Q: The target is the TrmB N-terminal domain-containing transcription regulator from Thermoplasmata, with this sequence: MFTWIFGENPFVKVLDFMTDHLDYDYSVSDIAEYSEVSRPSVYRVLPALLEKGIIAKTREVGNSTMYKLDTGNSVVRQMLKFDFELSRLIAESEKVPQATVQKTSAKKNARPQTRHSGVATFS

The starting nanobody, numbered sequentially along its chain, is: QVQLVESGGGLVQAGGSLRLSCAASGFTTRVHNRYWYRQAPGKEREWVAAIMVVLDITEYADSVKGRFTISRDNAKNTVYLQMNSLKPEDTAVYYCYVFQGRQYWGQGTQVTVSA

Predicted structure:
Amino acid sequence: MFTWIFGENPFVKVLDFMTDHLDYDYSVSDIAEYSEVSRPSVYRVLPALLEKGIIAKTREVGNSTMYKLDTGNSVVRQMLKFDFELSRLIAESEKVPQATVQKTSAKKNARPQTRHSGVATFS
Amino acid sequence: QVQLVESGGGLVQAGGSLRLSCAASGFTTRVHNRYWYRQAPGKEREWVAAIMVVLDITEYADSVKGRFTISRDNAKNTVYLQMNSLKPEDTAVYYCYVFQGRQYWGQGTQVTVSA
Repeated sequence: MFTWIFGENPFVKVLDFMTDHLDYDYSVSDIAEYSEVSRPSVYRVLPALLEKGIIAKTREVGNSTMYKLDTGNSVVRQMLKFDFELSRLIAESEKVPQATVQKTSAKKNARPQTRHSGVATFS
Repeated sequence: QVQLVESGGGLVQAGGSLRLSCAASGFTTRVHNRYWYRQAPGKEREWVAAIMVVLDITEYADSVKGRFTISRDNAKNTVYLQMNSLKPEDTAVYYCYVFQGRQYWGQGTQVTVSA
């Protein structure tokens, strides 16, 4: 959603990924892979997101720090509401496709890989 | 394959009820926002109802407030639209919609309300 309105820069791509995958925590490597942003760029983006309380550190898994969207933060809750309302406005565009099945980028819907070892399950 | 599948449509007399379902599958995470739209013959598609699971928000178009109720089953990644006190003007194809990286639309389910 945020990439649709704000563009495809590393900050927006990471934010968009974390917002779409709010049920799980992710390592820097996961974030880089699934948001399609280089690891150095993720390391540059994360401090601002942490400082603003948009993401939070959740746990350590081996040598990896895990990060998650902080849905308890009031700014984050407003961002999620904005995303909710913008998605409706996009649906009301005259250019909306009618297809019942659309091919998706697997990277936008990525789940944590098994080598993260954390039990982060959802249906 | 990412899919949205609507079901529960049919023919019903005015004043009757139907419950529509929208099952989401193939998404790697829970779908947090779900939208119902409808399109009657010769008319533009219009928004009907929406649910945002994380903030527990439901919203309705004025034309359906008090008659339609949206609900969810998170374990099944499914939302429902309970449609009560149906009117002939509710006749339409009802679509489930999600935006997650891009737009996803279901095939639609026909609802026909006879006078």

A: All the structures and binding effects discussed here are inferred by computation rather than observed.

Q: Would F27K be preferred over the starting design for engaging the target?

A: No, neither is predicted to bind better. Neither phenylalanine nor lysine at this CDR1 position keeps a steady contact. The pose shifts, bringing binder T29 against target Y24 and giving binder Q100 a hydrogen bond to target D20's backbone, without net benefit. The starting design remains the parent.

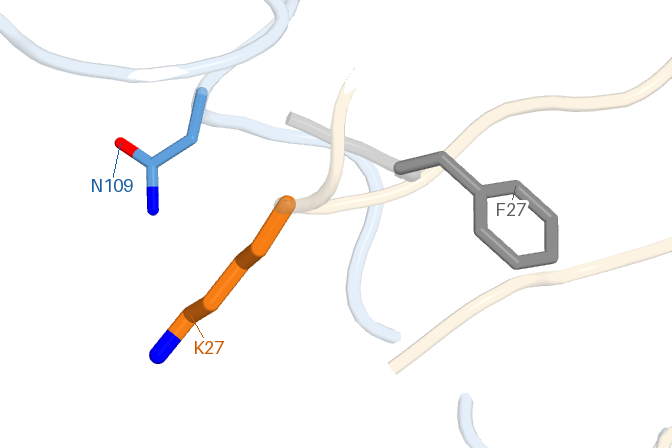
F27K near target N109, with the old binder overlaid on the new pose, the old side chain gray, the new one orange and target residues blue. These views use one predicted model apiece and draw its polar contacts as dashes; the text follows the consensus of the predictions, so the two can differ.

Q: Is T29S predicted to bind the target more strongly?

A: No, it appears comparable. In CDR1, serine keeps threonine's contact with target H21 and adds a hydrogen bond to target D20's backbone, while binder H32 gains one to target D23. Such bonds may only replace bonds to water. The substitution is not kept.

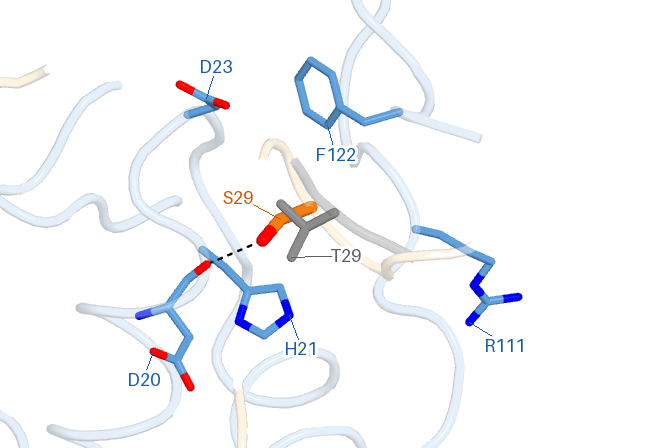
T29S with target D20, H21 and D23.

Q: What is the expected binding outcome of I51L/Y104N relative to the parent?

A: Likely comparable. CDR2 residue 51 only grazes target F84, whether isoleucine or leucine. In CDR3, asparagine loses the tyrosine's contact with target Q102, and the pose moves. The pair is tolerated but not adopted.

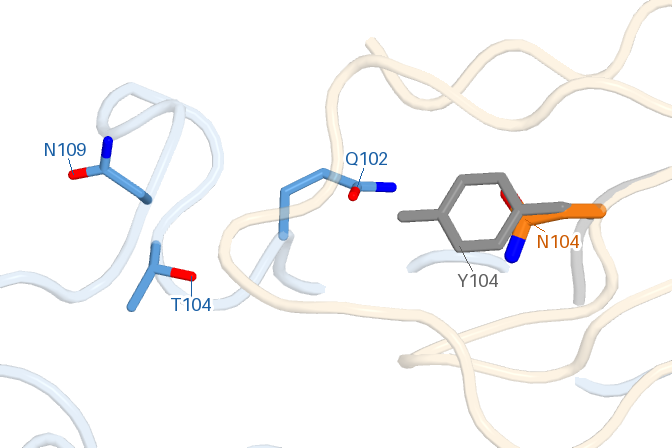
Y104N with target Q102, T104 and N109.

Q: Could I57N/F99T cost the binder some of its grip?

A: No, the modelled grip stays about the same. CDR2 residue 57 loses a faint contact with target F84. In CDR3, F99 lies against target M1, S87 and I90, whereas the smaller threonine just brushes M1 and S87. The shifted pose also loses binder Y37's hydrogen bond to target E92, but new CDR1 contacts with target D23 and Y24 may compensate. The parent stays.

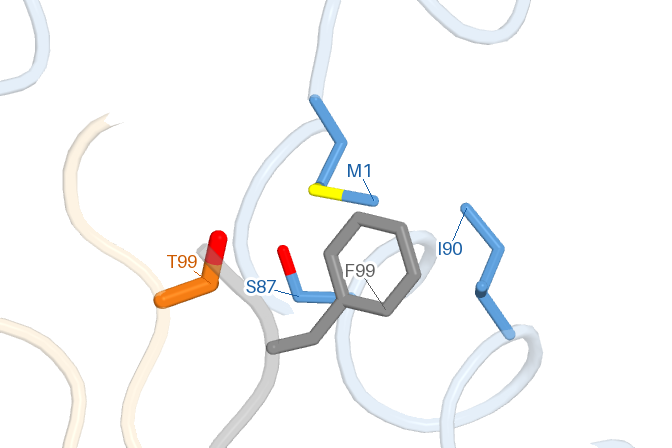
F99T with target M1, S87 and I90.

Q: Is Q100R a stronger or weaker binder than the parent?

A: Stronger, by prediction. The CDR3 glutamine simply rests against target D20. Arginine touches both D20 and H21 and hydrogen-bonds to D20's backbone, while binder T29 gains a hydrogen bond to H21 and contact with target Y24. A long, positive side chain plausibly suits this acidic spot. Q100R becomes the parent.

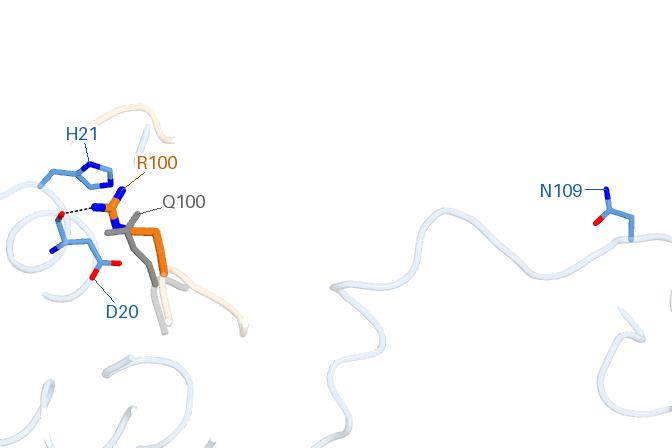
Q100R with target D20, H21 and N109.

Q: Would T29F/R100K be preferred over this parent?

A: No, the parent is predicted to bind better. Phenylalanine 29 extends its contacts to target Y26 but cannot make threonine's hydrogen bond to target H21. Lysine 100 keeps the charge and the bond to target D20's backbone, yet loses H21. The pose shifts, and either substitution could be responsible.

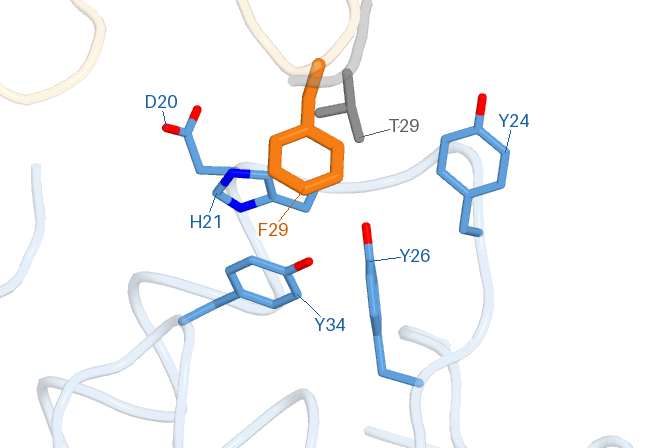
T29F with target D20, H21, Y24 and Y26.

Q: Is V54P/E59T predicted to bind more strongly?

A: No, it appears to bind more weakly. In CDR2, valine 54 touches target L22 and T71, while proline keeps only L22. Threonine 59 removes a negative charge near target E85, which should help, but scarcely reaches target F84. Proline may constrain the loop as the pose shifts, though the two effects cannot be separated.

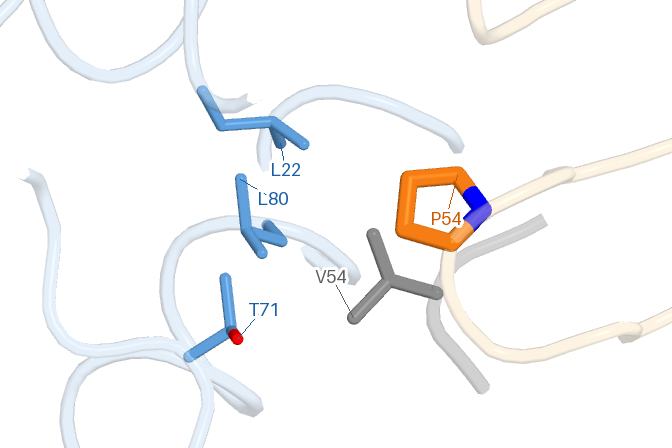
V54P with target L22, T71 and L80.

Q: How is R100E expected to compare with the parent?

A: Binding is likely impaired, and by a wide margin. Glutamate loses arginine's hydrogen bond and packing at target D20 and H21, and puts a negative charge beside D20. The hydrogen bond to H21 also passes from binder T29 to T28. Repulsion on top of lost contacts is the probable cause.

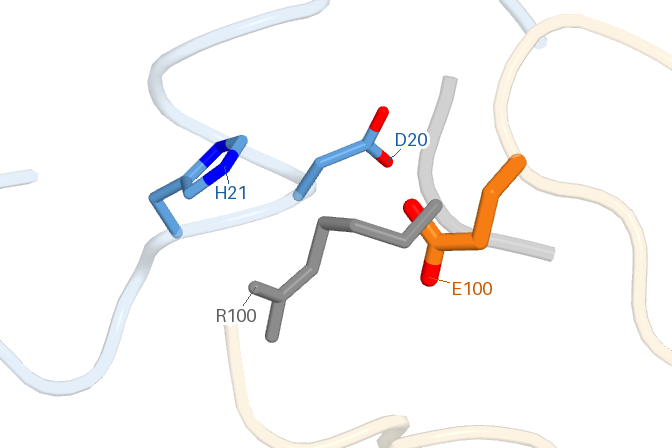
R100E with target D20 and H21.

Q: Could R102N loosen the binder's grip?

A: No, the predicted grip is much as before. This CDR3 arginine touches target Q102, and asparagine has no lasting contact. That contact seems dispensable, so arginine's value evidently depends on where it sits. The parent is unchanged.

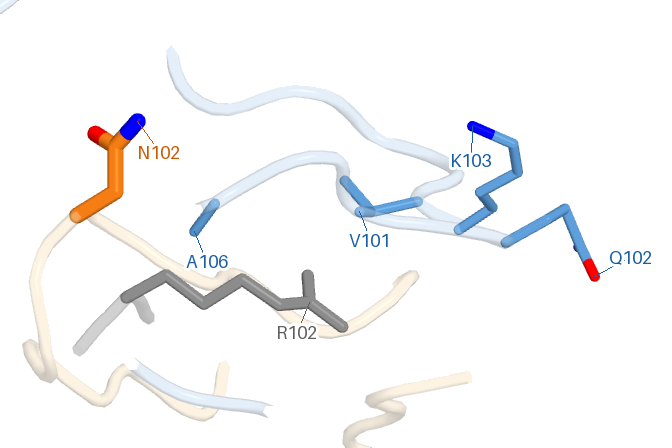
Binder R102N with target V101, Q102 and K103.

Q: Is T29I stronger or weaker than the parent?

A: Weaker, in the prediction. Isoleucine still sits against target H21 and Y24, but lacks the hydroxyl that bonds threonine to H21. As phenylalanine lacks it too, the position appears to favor a small side chain that can hydrogen-bond.

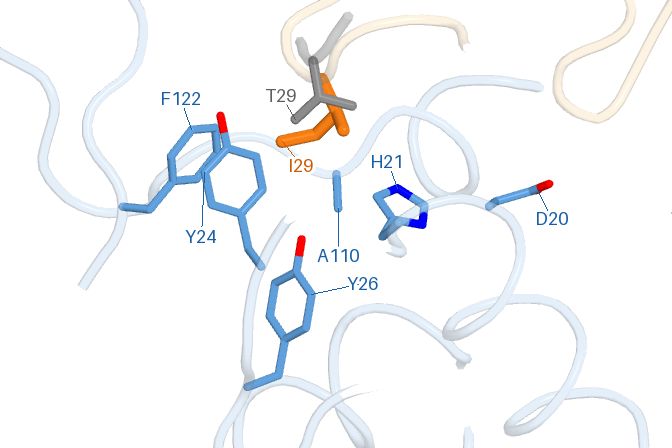
T29I with target H21 and Y24, the old binder overlaid on the new pose.

Q: Would L55F be preferred over the parent?

A: No, the two are computed to bind about equally. The larger CDR2 side chain keeps leucine's contact with target R77 and adds L80, but neighboring binder V54 loses target T71. The changes may cancel, and leucine stays.

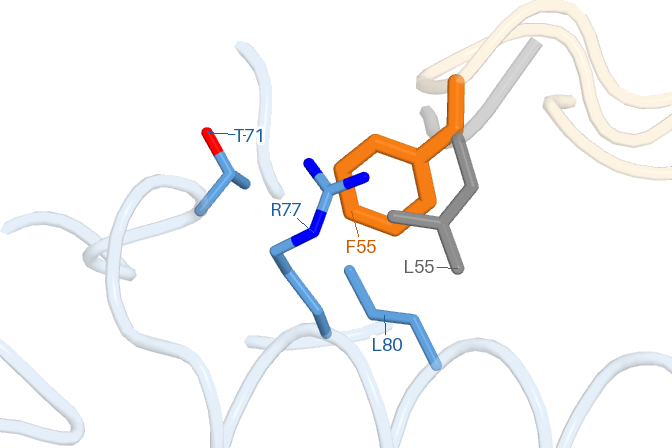
L55F with target T71, R77 and L80, the old binder overlaid on the new pose.

Q: Is Y104S predicted to bind more strongly?

A: No, it appears weaker. The tyrosine only skims target Q102 in this parent, and serine has no steady contact. As the pose shifts, binder F99 reaches target W4, and the hydrogen bond to target H21 passes from binder T29 to R100. These contacts do not explain the decline, especially as asparagine was tolerated here in the earlier I51L/Y104N design.

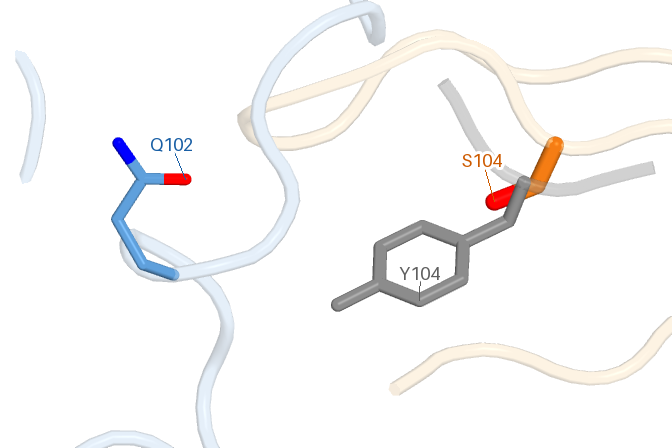
Y104S with target Q102.

Q: What binding outcome is expected for T29S/R34W?

A: Likely improved over the parent. Serine 29 trades threonine's hydrogen bond to target H21 for one to target D20's backbone, still touching H21 but no longer Y24. Binder T28 picks up the bond to H21, while binder R100 loses its backbone bond to D20 and V54 leaves target L22. CDR1 residue 34 has no steady contact as arginine or tryptophan, so any effect is presumably indirect. T29S alone was neutral, but before Q100R, so neither substitution can take the credit. Both join the parent.

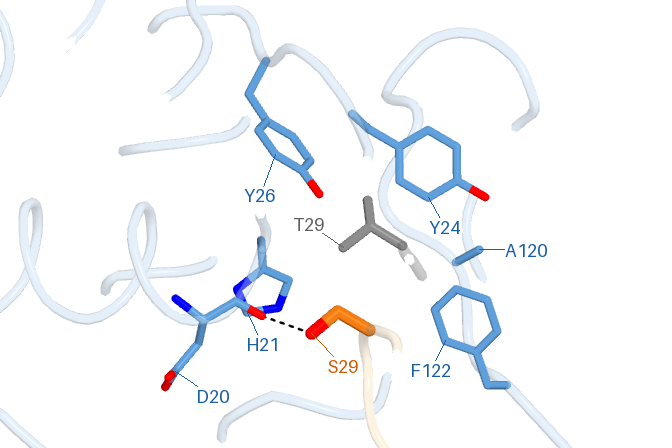
T29S with target D20, H21 and Y24.

Q: Could R100G cost the binder some grip?

A: Yes, the modelled grip loosens. In this parent, R100 lies against target D20 and forms a salt bridge with it. Glycine offers neither interaction, the pose moves, and binder Q103 loses its hydrogen bond to target E94. Since glycine brings no repulsion, the result suggests that arginine actively contributes.

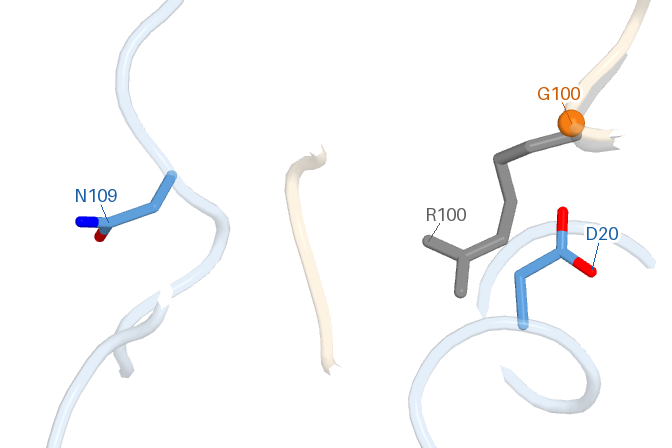
R100G with target D20 and N109.

Q: Is Y97D/Q103E a stronger or weaker binder than the parent?

A: Far weaker, as predicted here. In CDR3, Y97 hydrogen-bonds to target S87's backbone and covers S87 and A91, while Q103 touches target I90 and bonds to E94. Neither acidic replacement holds a steady contact. The pose shifts and binder T28 and S29 lose their hold on target D20 and H21, despite some new framework and CDR2 contacts. Lost aromatic packing and added negative charge near an acidic helix could both contribute.

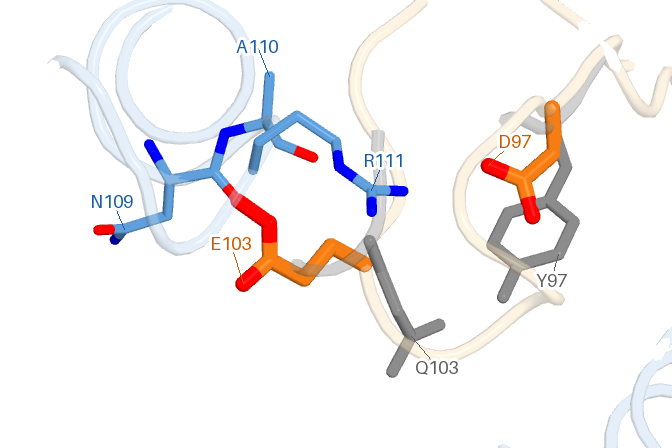
Y97D/Q103E with target N109, A110 and R111, the old binder overlaid on the new pose.

Q: Would Y35W be preferred over the parent?

A: No, neither has a predicted advantage. Tryptophan at this CDR1 position covers target F84, S87 and R88 as tyrosine does, but loses the hydrogen bond to F84's backbone. The pose adjusts and binder L55 reaches target K81. Aromatic packing may matter more here than that bond. Tyrosine stays.

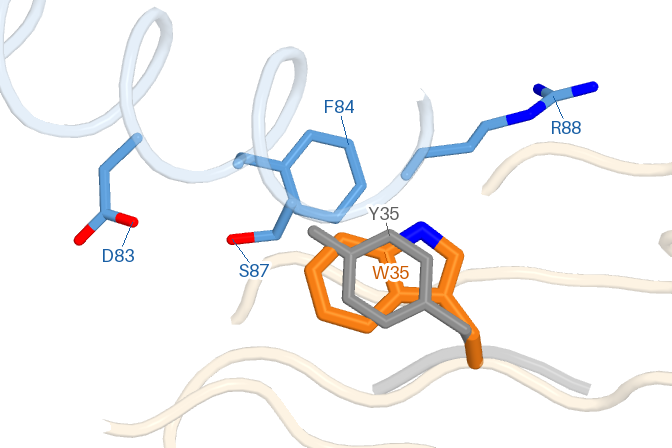
Y35W with target F84, S87 and R88.

Q: Is H32Y predicted to bind more strongly?

A: Yes, it appears to. The CDR1 histidine touches only target L22. In a shifted pose, tyrosine spreads across target D20, L22 and D23, hydrogen-bonding to L22's backbone and to D23. Its longer reach and hydroxyl seem well matched to a patch that is partly hydrophobic and partly polar. H32Y is carried forward.

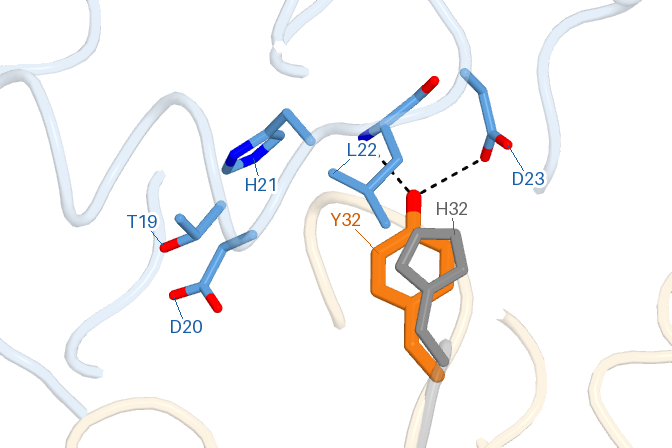
H32Y with target D20, L22 and D23.

Q: What is the expected outcome of N33Y relative to this parent?

A: Likely impaired binding. The CDR1 asparagine rests on target F84. Tyrosine keeps that contact, adds target D83, and hydrogen-bonds to D83 and to L80's backbone. Binder V54 regains target L22, but binder E59 now lies near the like-charged target E85. That repulsion or crowding by the ring may outweigh the gains, though the contacts do not settle it. Asparagine stays.

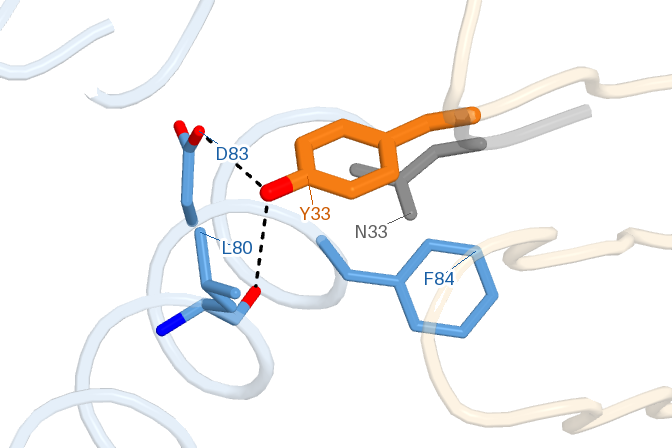
N33Y with target L80, D83 and F84.

Q: Could M52S cost the binder some of its grip?

A: No, the computed grip holds about steady. The CDR2 methionine spans target L80, K81 and F84, whereas serine reaches only F84. Binder L55 picks up L80 and V54 touches target L22, so the neighbors may make up the loss. The parent keeps methionine.

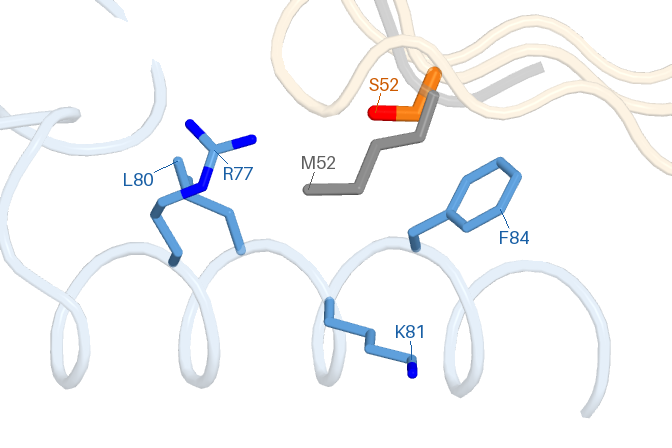
M52S with target L80, K81 and F84.

Q: Which design is best overall?

A: The one carrying T29S/H32Y/R34W/Q100R, which is predicted to bind far better than the start, with a confidently modelled interface: QVQLVESGGGLVQAGGSLRLSCAASGFTSRVYNWYWYRQAPGKEREWVAAIMVVLDITEYADSVKGRFTISRDNAKNTVYLQMNSLKPEDTAVYYCYVFRGRQYWGQGTQVTVSA

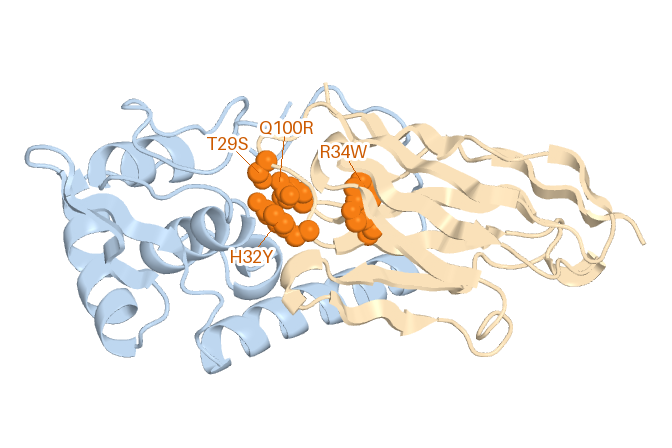
The final complex, with the target pale blue, the binder pale orange and the side chains that differ from the start as orange spheres.

Q: What does this target want from a binder?

A: The predictions favor holding two regions. The first is the target's D20 to D23 stretch, which suits positive charges and hydrogen-bonding groups. Binder R100 and R30 form salt bridges with D20 and D23, Y32 packs and bonds across the stretch, and the small hydroxyl residues T28 and S29 bond to H21 and D20's backbone. Single substitutions support arginine at 100 and tyrosine at 32. W34 accompanies a predicted gain, but its role is unresolved.

The second is the target helix running through L80, F84, S87, R88 and A91. It is covered largely by the binder's aromatic Y35, Y37, W47, Y97, F99 and W105, with the three tyrosines bonding to its backbone. Several of these are untested, but position 35 accepts tryptophan, and 52 and 55 allow changes in size.

The predictions disfavor glutamate or glycine at binder position 100, larger hydrophobic residues at 29, tyrosine at 33 and serine at 104, as well as the pairs V54P/E59T and especially Y97D/Q103E. Extra contacts alone do not ensure better predicted binding; the clearest gains come where a side chain matches the charge and polarity around target D20 and D23.